# Reading an antibody interface with a DUF4258 domain-containing protein

A histidine on a helix of the target, a DUF4258 domain-containing protein, lies against two hydrophobic side chains of an antibody Fv. Around it are charged residues, tyrosines and nonpolar patches of strand. All structures and binding effects here are computed rather than measured, so they may be mistaken.

Target sequence: MNYDTIRQCVQGCRFTDHARREMETEPLGRISVDEILGVLDSGGIIEEYPDDGPYPSCLIFGRTQEGRPLHVVCAPVVDEGRLIIITVYQPDPARWEADWRRRKVR

Starting antibody: VH: EVQLVQSGAEVKKPGASVKVSCKASGYTFTDRAIHWVRQAPGQGLEWIGYINLRIGKITYRRKFQGRVTMTADTSTSTVYMELSSLRSEDTAVYYCARAKSKTLFLSPFDYWGQGTLVTVSS VL: DVQVTQSPSSLSASVGDRVTITCRSSQSVDDIDLVDLLSWYLHKPGKAPQLLIYEASKRASGVPDRFSGSGSGTDFTLTISSLQPEDFATYYCQQTKSEPLTFGQGTKVEIK

Computed backbone of the complex, before any changes:
């Protein structure tokens, strides 16, 4: 999966019920659709989940215009021109290295 | 081989607390949410809540809010569910179960613990 | 909350019979026109529940092909094409579209 695939599907962006709930309840502050779209535009894939159904999905890291680090889990559905936003969160510094890309050991 | 192994049966009096453990093995412990489900005698399955180990998020079903606490110890690959202010209707088999999906926390459960019988009696 | 209701509550059948169990949800369990978030479990006394079917129709790893799921939206069916002695159990459907996650009340299948 390359990032051009993500960008091709962004116009058909759709949020699962779970993703919408996570946006409203994020402990470090509500996450807006505009913040997510900005991260999708400028971010990069840091993990891939080829075996996670119903479609292959990936984890994207990026920063909002205000510098907020976000993780976005999404699945491009290329045949339908849709990007499914599965979940979103601000990464926890206790679990992620300072680059927000590498998981902390233990 | 994925396994979830739970602590043994407990007998408690009303008003007490119980803490059930669930030790995971055979996968990267923090990659999947762990859910808790119970079954009272002669009843169906009832979802209690989950702990998402990837981001540290915990969600409890509303009816248990205030009485249930879920924690995890990554060094032992173990999750815990503690239920306080026990009543006779809390008598049930308690199961831990692993979310099938890494990313969809509200996924079905592909592996379950063997169950822990908690009996609350006067 | 999304309620799921199973029918029948119990049934008796002979080895080799075709068995169908239905599950109806109070709301569509299709999330964003992507997938029906409806699963089926087998549960025997003294054992852990076992996932049979997920996403309405996909068999979990190691589940025999006599088990199949069908349906969409609000109406779902689990079919056992040829009942075996080991299929004596209670069967539960579950929706995972929204919190709280909810199970059907169960269907007890008794084998003669």
């Amino acid at each position: 999966m390359n990032y051009d695939t993500i960008r091709q599907c962004v116009q058909g962006c759709r949020f699962t019920d779970h993703a919408r709930r996570e946006m409203e309840t994020e402990p470090l502050g509500r996450i807006s659709v505009d913040e997510i779209l900005g991260v999708l535009d400028s971010g990069g894939i840091i993990e891939e989940y080829p075996d996670d159904g119903p479609y292959p999905s990936c984890l994207i890291f990026g920063r909002t215009q205000e510098g907020r680090p976000l993780h976005v889990v999404c699945a491009p559905v290329v045949d339908e021109g849709r990007l499914i936003i599965i979940t979103v969160y601000q990464p926890d510094p206790a679990r992620w290295e300072a680059d927000w890309r590498r998981r902390k050991v233990r | 081989e994925v396994q979830l192994v739970q602590s043994g049966a407990e007998v408690k009096k009303p008003g007490a607390s119980v803490k059930v453990s669930c030790k995971a093995s055979g996968y990267t412990f923090t990659d999947r949410a762990i859910h808790w489900v119970r079954q009272a005698p002669g009843q169906g399955l009832e979802w209690i809540g989950y702990i998402n180990l990837r981001i540290g998020k915990i969600t409890y079903r509303r009816k248990f809010q205030g009485r249930v606490t879920m924690t995890a110890d990554t060094s032992t690959s173990t999750v815990y569910m503690e239920l306080s202010s026990l009543r006779s209707e809390d008598t049930a088999v308690y199961y831990c179960a692993r979310a099938k999906s890494k990313t969809l926390f509200l996924s079905p459960f592909d592996y379950w613990g063997q169950g822990t019988l908690v009996t609350v009696s006067s | 909350d999304v309620q799921v209701t199973q029918s029948p509550s119990s049934l008796s059948a002979s080895v080799g019979d075709r068995v169908t169990i239905t599950c109806r949800s109070s709301q569509s369990v299709d999330d964003i026109d992507l997938v029906d978030l409806l699963s089926w479990y087998l549960h025997k006394p003294g054992k852990a529940p076992q996932l049979l079917i997920y996403e309405a129709s996909k068999r979990a790893s190691g589940v025999p092909d006599r088990f199949s799921g069908s349906g969409s939206g609000t109406d779902f069916t689990l079919t056992i094409s040829s009942l075996q002695p080991e299929d004596f159990a209670t069967y539960y459907c579950q929706q995972t579209k929204s919190e709280p996650l909810t199970f059907g009340q169960g269907t007890k299948v008794e084998i003669k």

HC and LC mark the antibody's heavy and light chains, and residues without either label belong to the target. Numbering is sequential along each chain. Each mutant is compared with the working design, the best so far.

## 1. HC T103I

HC T103, in CDR-H3, rests against Y49 and V73 and hydrogen-bonds to D52. Is isoleucine here bad news for binding?

Prediction: Yes, it is bad news. No reliable pose emerges, but losing the hydroxyl that can bond to D52 is a plausible cause.

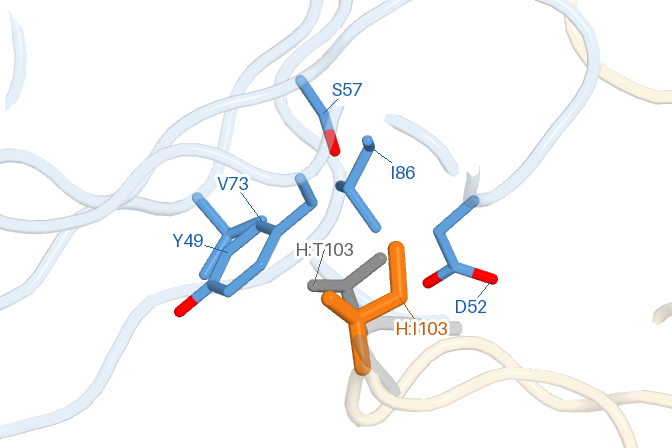
HC T103I near Y49, D52 and V73, with the old side chain gray, the new one orange and target residues blue. Dashes in these pictures mark polar contacts in a single prediction; the discussion ignores those that don't recur across predictions.

## 2. HC T103P

Proline replaces the same threonine beside Y49, V73 and D52. Is binding better afterward, or not?

Prediction: It is worse. The pose is uncertain, though proline has neither a hydroxyl nor a backbone NH to offer D52.

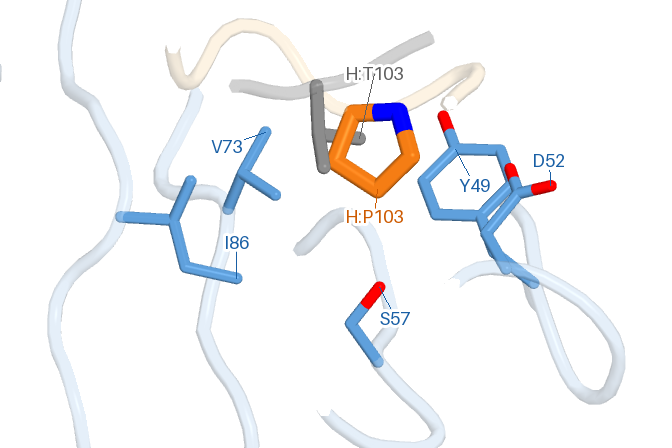
HC T103P with target Y49, D52 and V73.

## 3. HC T103H

Histidine puts a polar ring where threonine meets Y49, V73 and D52. If you order this mutant, should you expect better or worse binding?

Prediction: Worse; binding drops. Again the pose is unresolved. Histidine can hydrogen-bond, so size and geometry probably matter too.

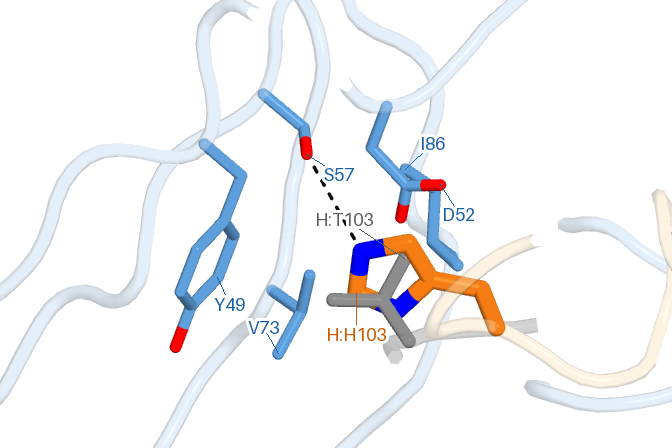
HC T103H among target Y49, D52, S57 and V73.

## 4. LC I32F

LC I32, in CDR-L1, lies against R14, T16 and I84. Is it fair to say that phenylalanine outperforms it?

Prediction: Yes, by a wide margin, and this becomes the working design. The new residue keeps those partners, reaches F15 and forms a backbone hydrogen bond to R82. Elsewhere, LC E55 meets P54, while LC D31 eases away from T16 and the like-charged D17. A broad, flat ring probably covers this patch more fully.

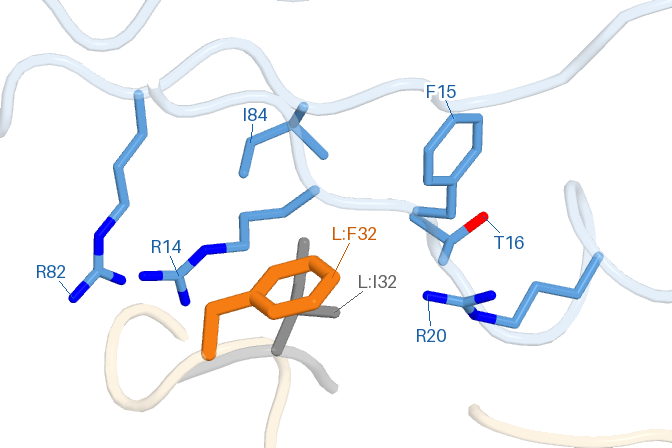
LC I32F with target R14, F15, T16, R82 and I84.

## 5. LC E99D

LC E99, in CDR-L3, lies along R21 and forms a salt bridge with it, close to the like-charged E22. Will the shorter aspartate bind worse?

Prediction: No, about equally, and the working design stays. The R21 contacts survive, the charge no longer sits close to E22, and HC L104 gains contact with P54. Either acid seems able to reach the arginine.

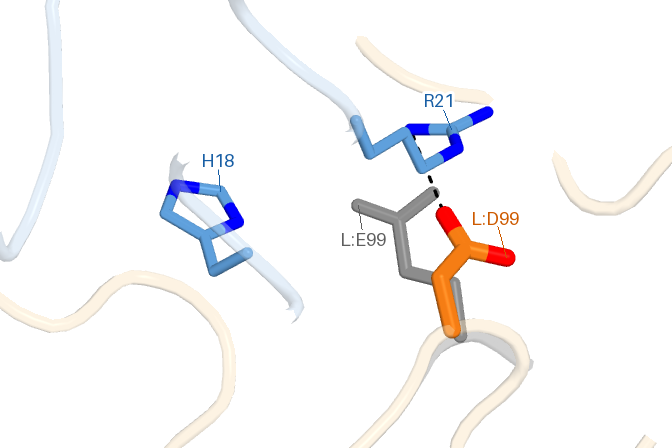
LC E99D beside target H18 and R21.

## 6. LC F32M

LC F32 touches R14, F15, T16 and I84, with a backbone bond to R82. Does a swap to methionine spell trouble?

Prediction: Yes, binding is far weaker. All those contacts remain, and HC K57 gains one with E22, so the list of partners does not explain the drop. A flexible chain may fit less snugly than a rigid ring.

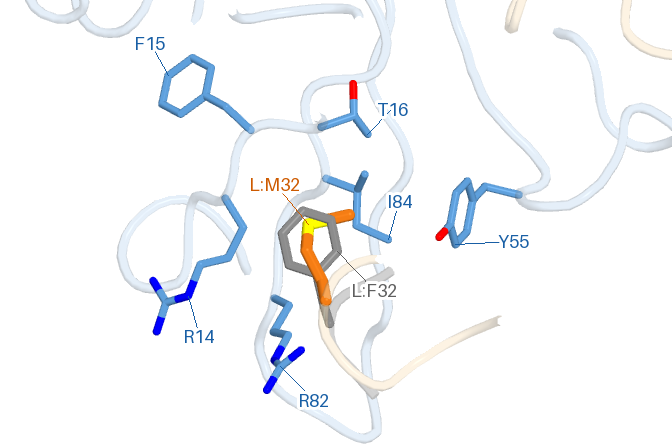
LC F32M with target R14, F15, T16 and I84.

## 7. LC D31H

LC D31, in CDR-L1, only grazes T16 and Y55. Does histidine improve binding, or not?

Prediction: No, it weakens binding. Histidine settles against I84, while LC K97 loses contact with D17. The ring may shift how the light-chain loops sit.

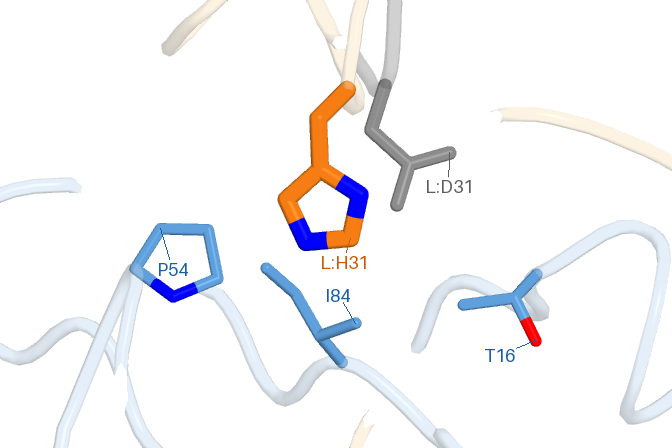
LC D31H near target T16, P54 and I84.

## 8. LC F32L

Suppose you are considering leucine where LC F32 meets R14, F15, T16, R82 and I84. Does it bind better or worse?

Prediction: Far worse. Leucine keeps the same partners, and contacts even appear elsewhere: HC K57 with E22, HC T74 with the R106 backbone, and LC D31 with T16. These do not account for the loss. Together with methionine, the result suggests that aromatic shape matters beyond hydrophobicity.

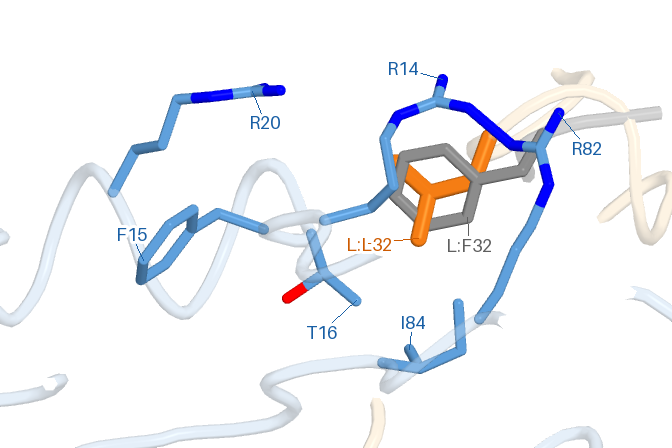
LC F32L with target R14, F15, T16 and I84.

## 9. HC S101K/LC E99N

HC S101, in CDR-H3, hydrogen-bonds to D52, and LC E99 pairs with R21. Does a mutant with lysine and asparagine, respectively, outperform the working design?

Prediction: No, it falls far short, with no dependable pose. Lysine could crowd D52 despite its complementary charge, and asparagine cannot form a salt bridge. Neither swap can be blamed alone.

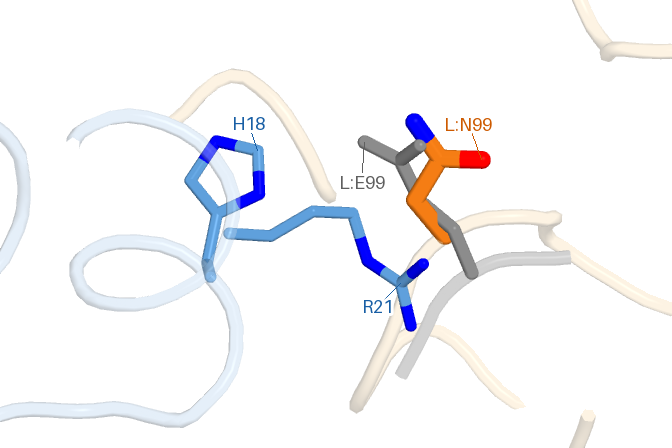
LC E99N beside target H18 and R21.

## 10. HC T103P

With LC F32 in place, HC T103 touches Y49 and V73 and bonds to D52 through its backbone. Will proline bind worse in this setting?

Prediction: Yes, worse. Proline touches Y49 and D52 but loses V73 and the hydrogen bond, consistent with its missing backbone NH.

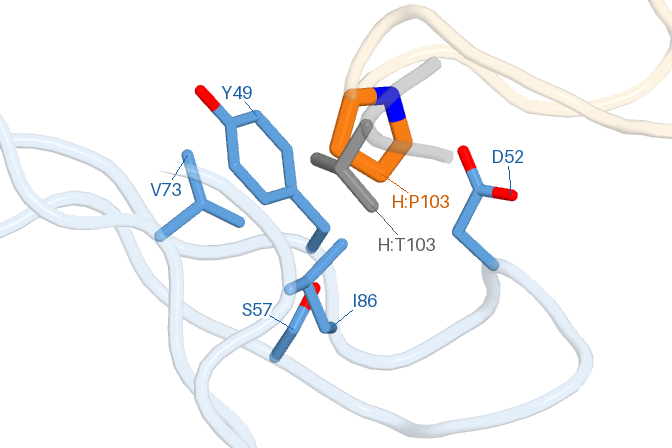
HC T103P among target Y49, D52, S57 and V73.

## 11. LC D31E

Glutamate lengthens LC D31, which just brushes T16 and Y55, by one carbon. Is that bad news?

Prediction: No, it is good news, and the swap joins the working design. Glutamate now rests against T16. Since the charge is unchanged, extra reach is the likely benefit.

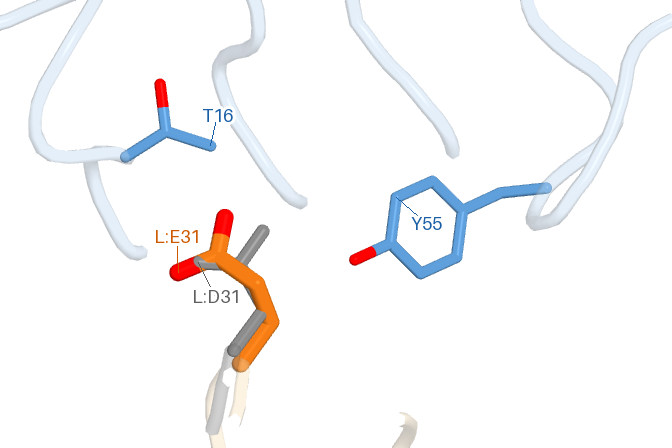
LC D31E with target T16 and Y55.

## 12. HC I55E/LC L34T

HC I55, in CDR-H2, leans on Y89, while LC L34, in CDR-L1, covers Y55, V77 and I84. Is binding better after both become polar, or not?

Prediction: Not better, but about the same, so neither swap is kept. Glutamate stays against Y89, adding a hydrogen bond to it and a salt bridge to R103. Threonine retains only Y55. A polar gain may offset a hydrophobic loss.

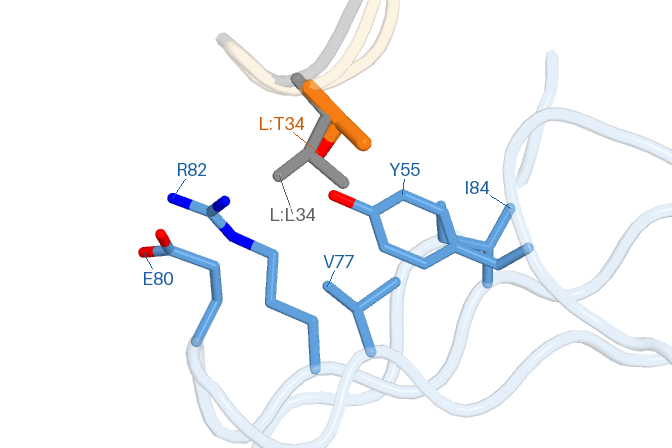
LC L34T near target Y55, V77 and I84.

## 13. HC T103W

HC T103 now hydrogen-bonds to D52 and S57 while touching Y49 and V73. Would an order for the tryptophan mutant bring better or worse binding?

Prediction: Worse. Tryptophan keeps Y49, V73 and the backbone bond to D52, and reaches T87 and Y89. HC K57 also bonds to T25, and HC K102 meets D52. However, the side-chain bonds to D52 and S57 vanish, and added bulk apparently cannot compensate.

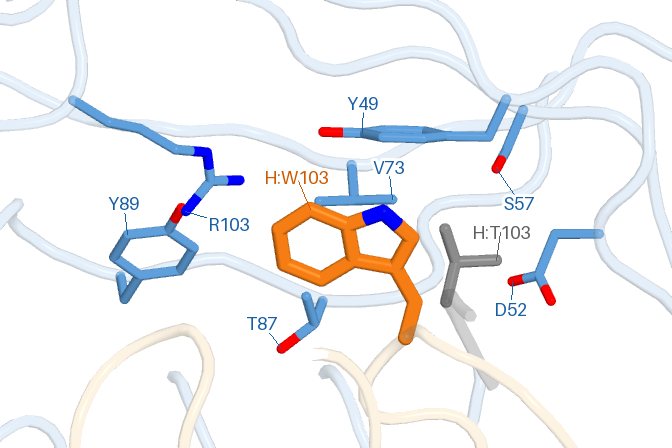
HC T103W with target Y49, D52, S57, V73, T87 and Y89.

## 14. HC K57R/HC L104N

HC K57, in CDR-H2, forms a salt bridge with E22, and HC L104, in CDR-H3, touches P54 and I86. Is it true that this double mutant outperforms the working design?

Prediction: It does, and both swaps carry forward. Arginine bridges to E22 and E26 and lies against P27. Asparagine keeps I86 but gives up P54, and LC E99 loses a hydrogen bond to H18. Arginine's broad charged group may suit the two acids, though the swaps' effects cannot be separated.

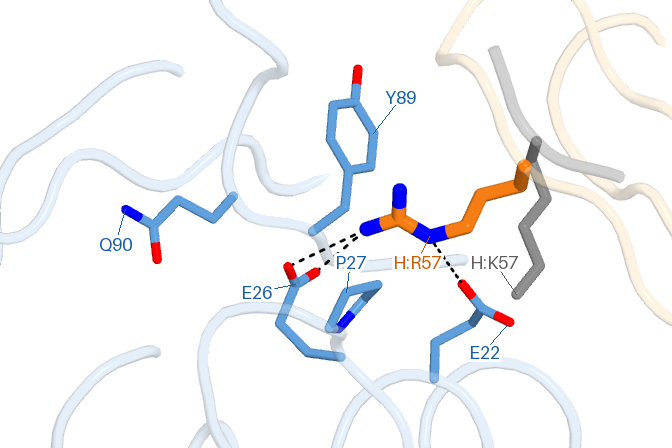
HC K57R with target E22, E26 and P27.

## 15. LC E99G

Glycine removes the LC E99 side chain that lies along R21 and pairs with its charge. Is this mutant going to bind worse?

Prediction: No, about equally, and glutamate stays. Glycine makes no lasting contact, and LC K97 loses D17. The salt bridge may contribute little overall, as is common when water competes for the charges.

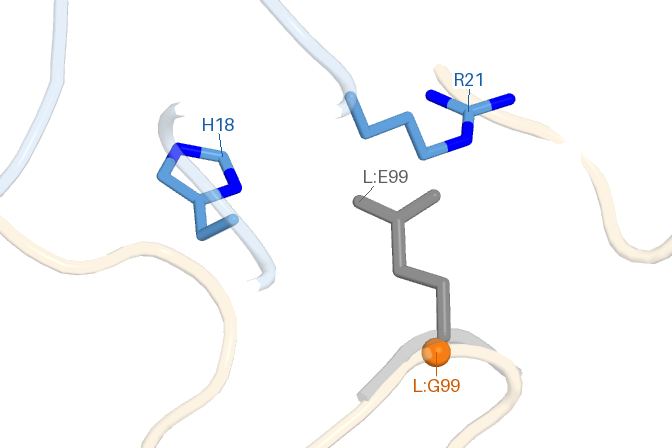
LC E99G beside target H18 and R21.

## 16. HC F105P

HC F105, in CDR-H3, rests on H18. Is a swap to proline bad news for binding?

Prediction: No, binding improves, and the swap is kept. Proline still touches H18, and HC N104 now does too. HC R54 loses its salt bridge to E47, and HC S101 its bond to the G53 backbone. The contacts do not clearly explain the gain, but proline may steady a suitable loop shape.

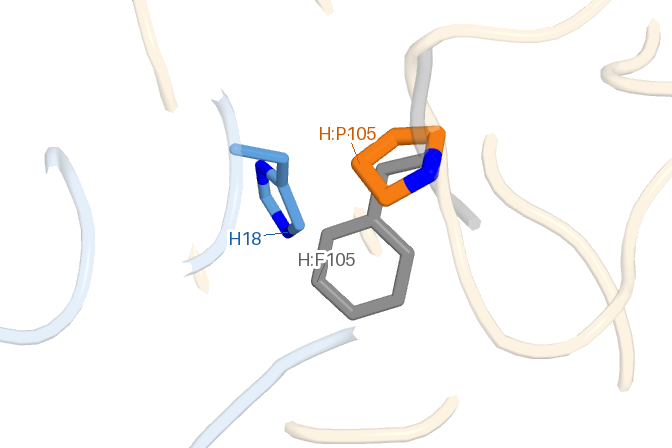
HC F105P beside target H18.

## What this target wants

The best design carries HC K57R/L104N/F105P and LC D31E/I32F, and is predicted to bind far better than the start.

Final antibody: VH: EVQLVQSGAEVKKPGASVKVSCKASGYTFTDRAIHWVRQAPGQGLEWIGYINLRIGRITYRRKFQGRVTMTADTSTSTVYMELSSLRSEDTAVYYCARAKSKTNPLSPFDYWGQGTLVTVSS VL: DVQVTQSPSSLSASVGDRVTITCRSSQSVDEFDLVDLLSWYLHKPGKAPQLLIYEASKRASGVPDRFSGSGSGTDFTLTISSLQPEDFATYYCQQTKSEPLTFGQGTKVEIK

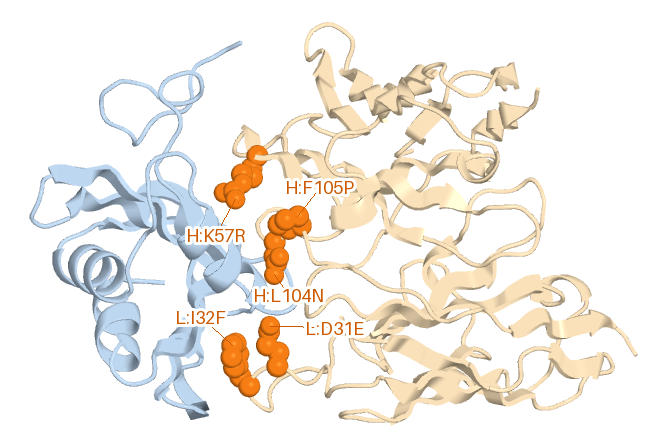
The whole final complex, with the target pale blue, the antibody pale orange and side chains that differ from the start as orange spheres.

On the light chain, the predictions most strongly favor phenylalanine at LC 32, over R14, F15, T16 and I84. Isoleucine, leucine and methionine all fall far behind. At LC 31 they prefer glutamate to aspartate or histidine; in the final model it touches T16 and hydrogen-bonds to Y55. LC L34 and LC V35 supply nearby nonpolar contacts, while LC 99 tolerates aspartate or glycine.

On the heavy chain, they favor a small, hydrogen-bonding threonine at HC 103, between Y49, V73 and D52, and proline at HC 105 against H18. Arginine at HC 57, facing E22, and asparagine at HC 104, on H18 and I86, are supported only as a pair. The predictions argue for avoiding isoleucine, proline, histidine and tryptophan at HC 103, as well as the combination HC S101K/LC E99N.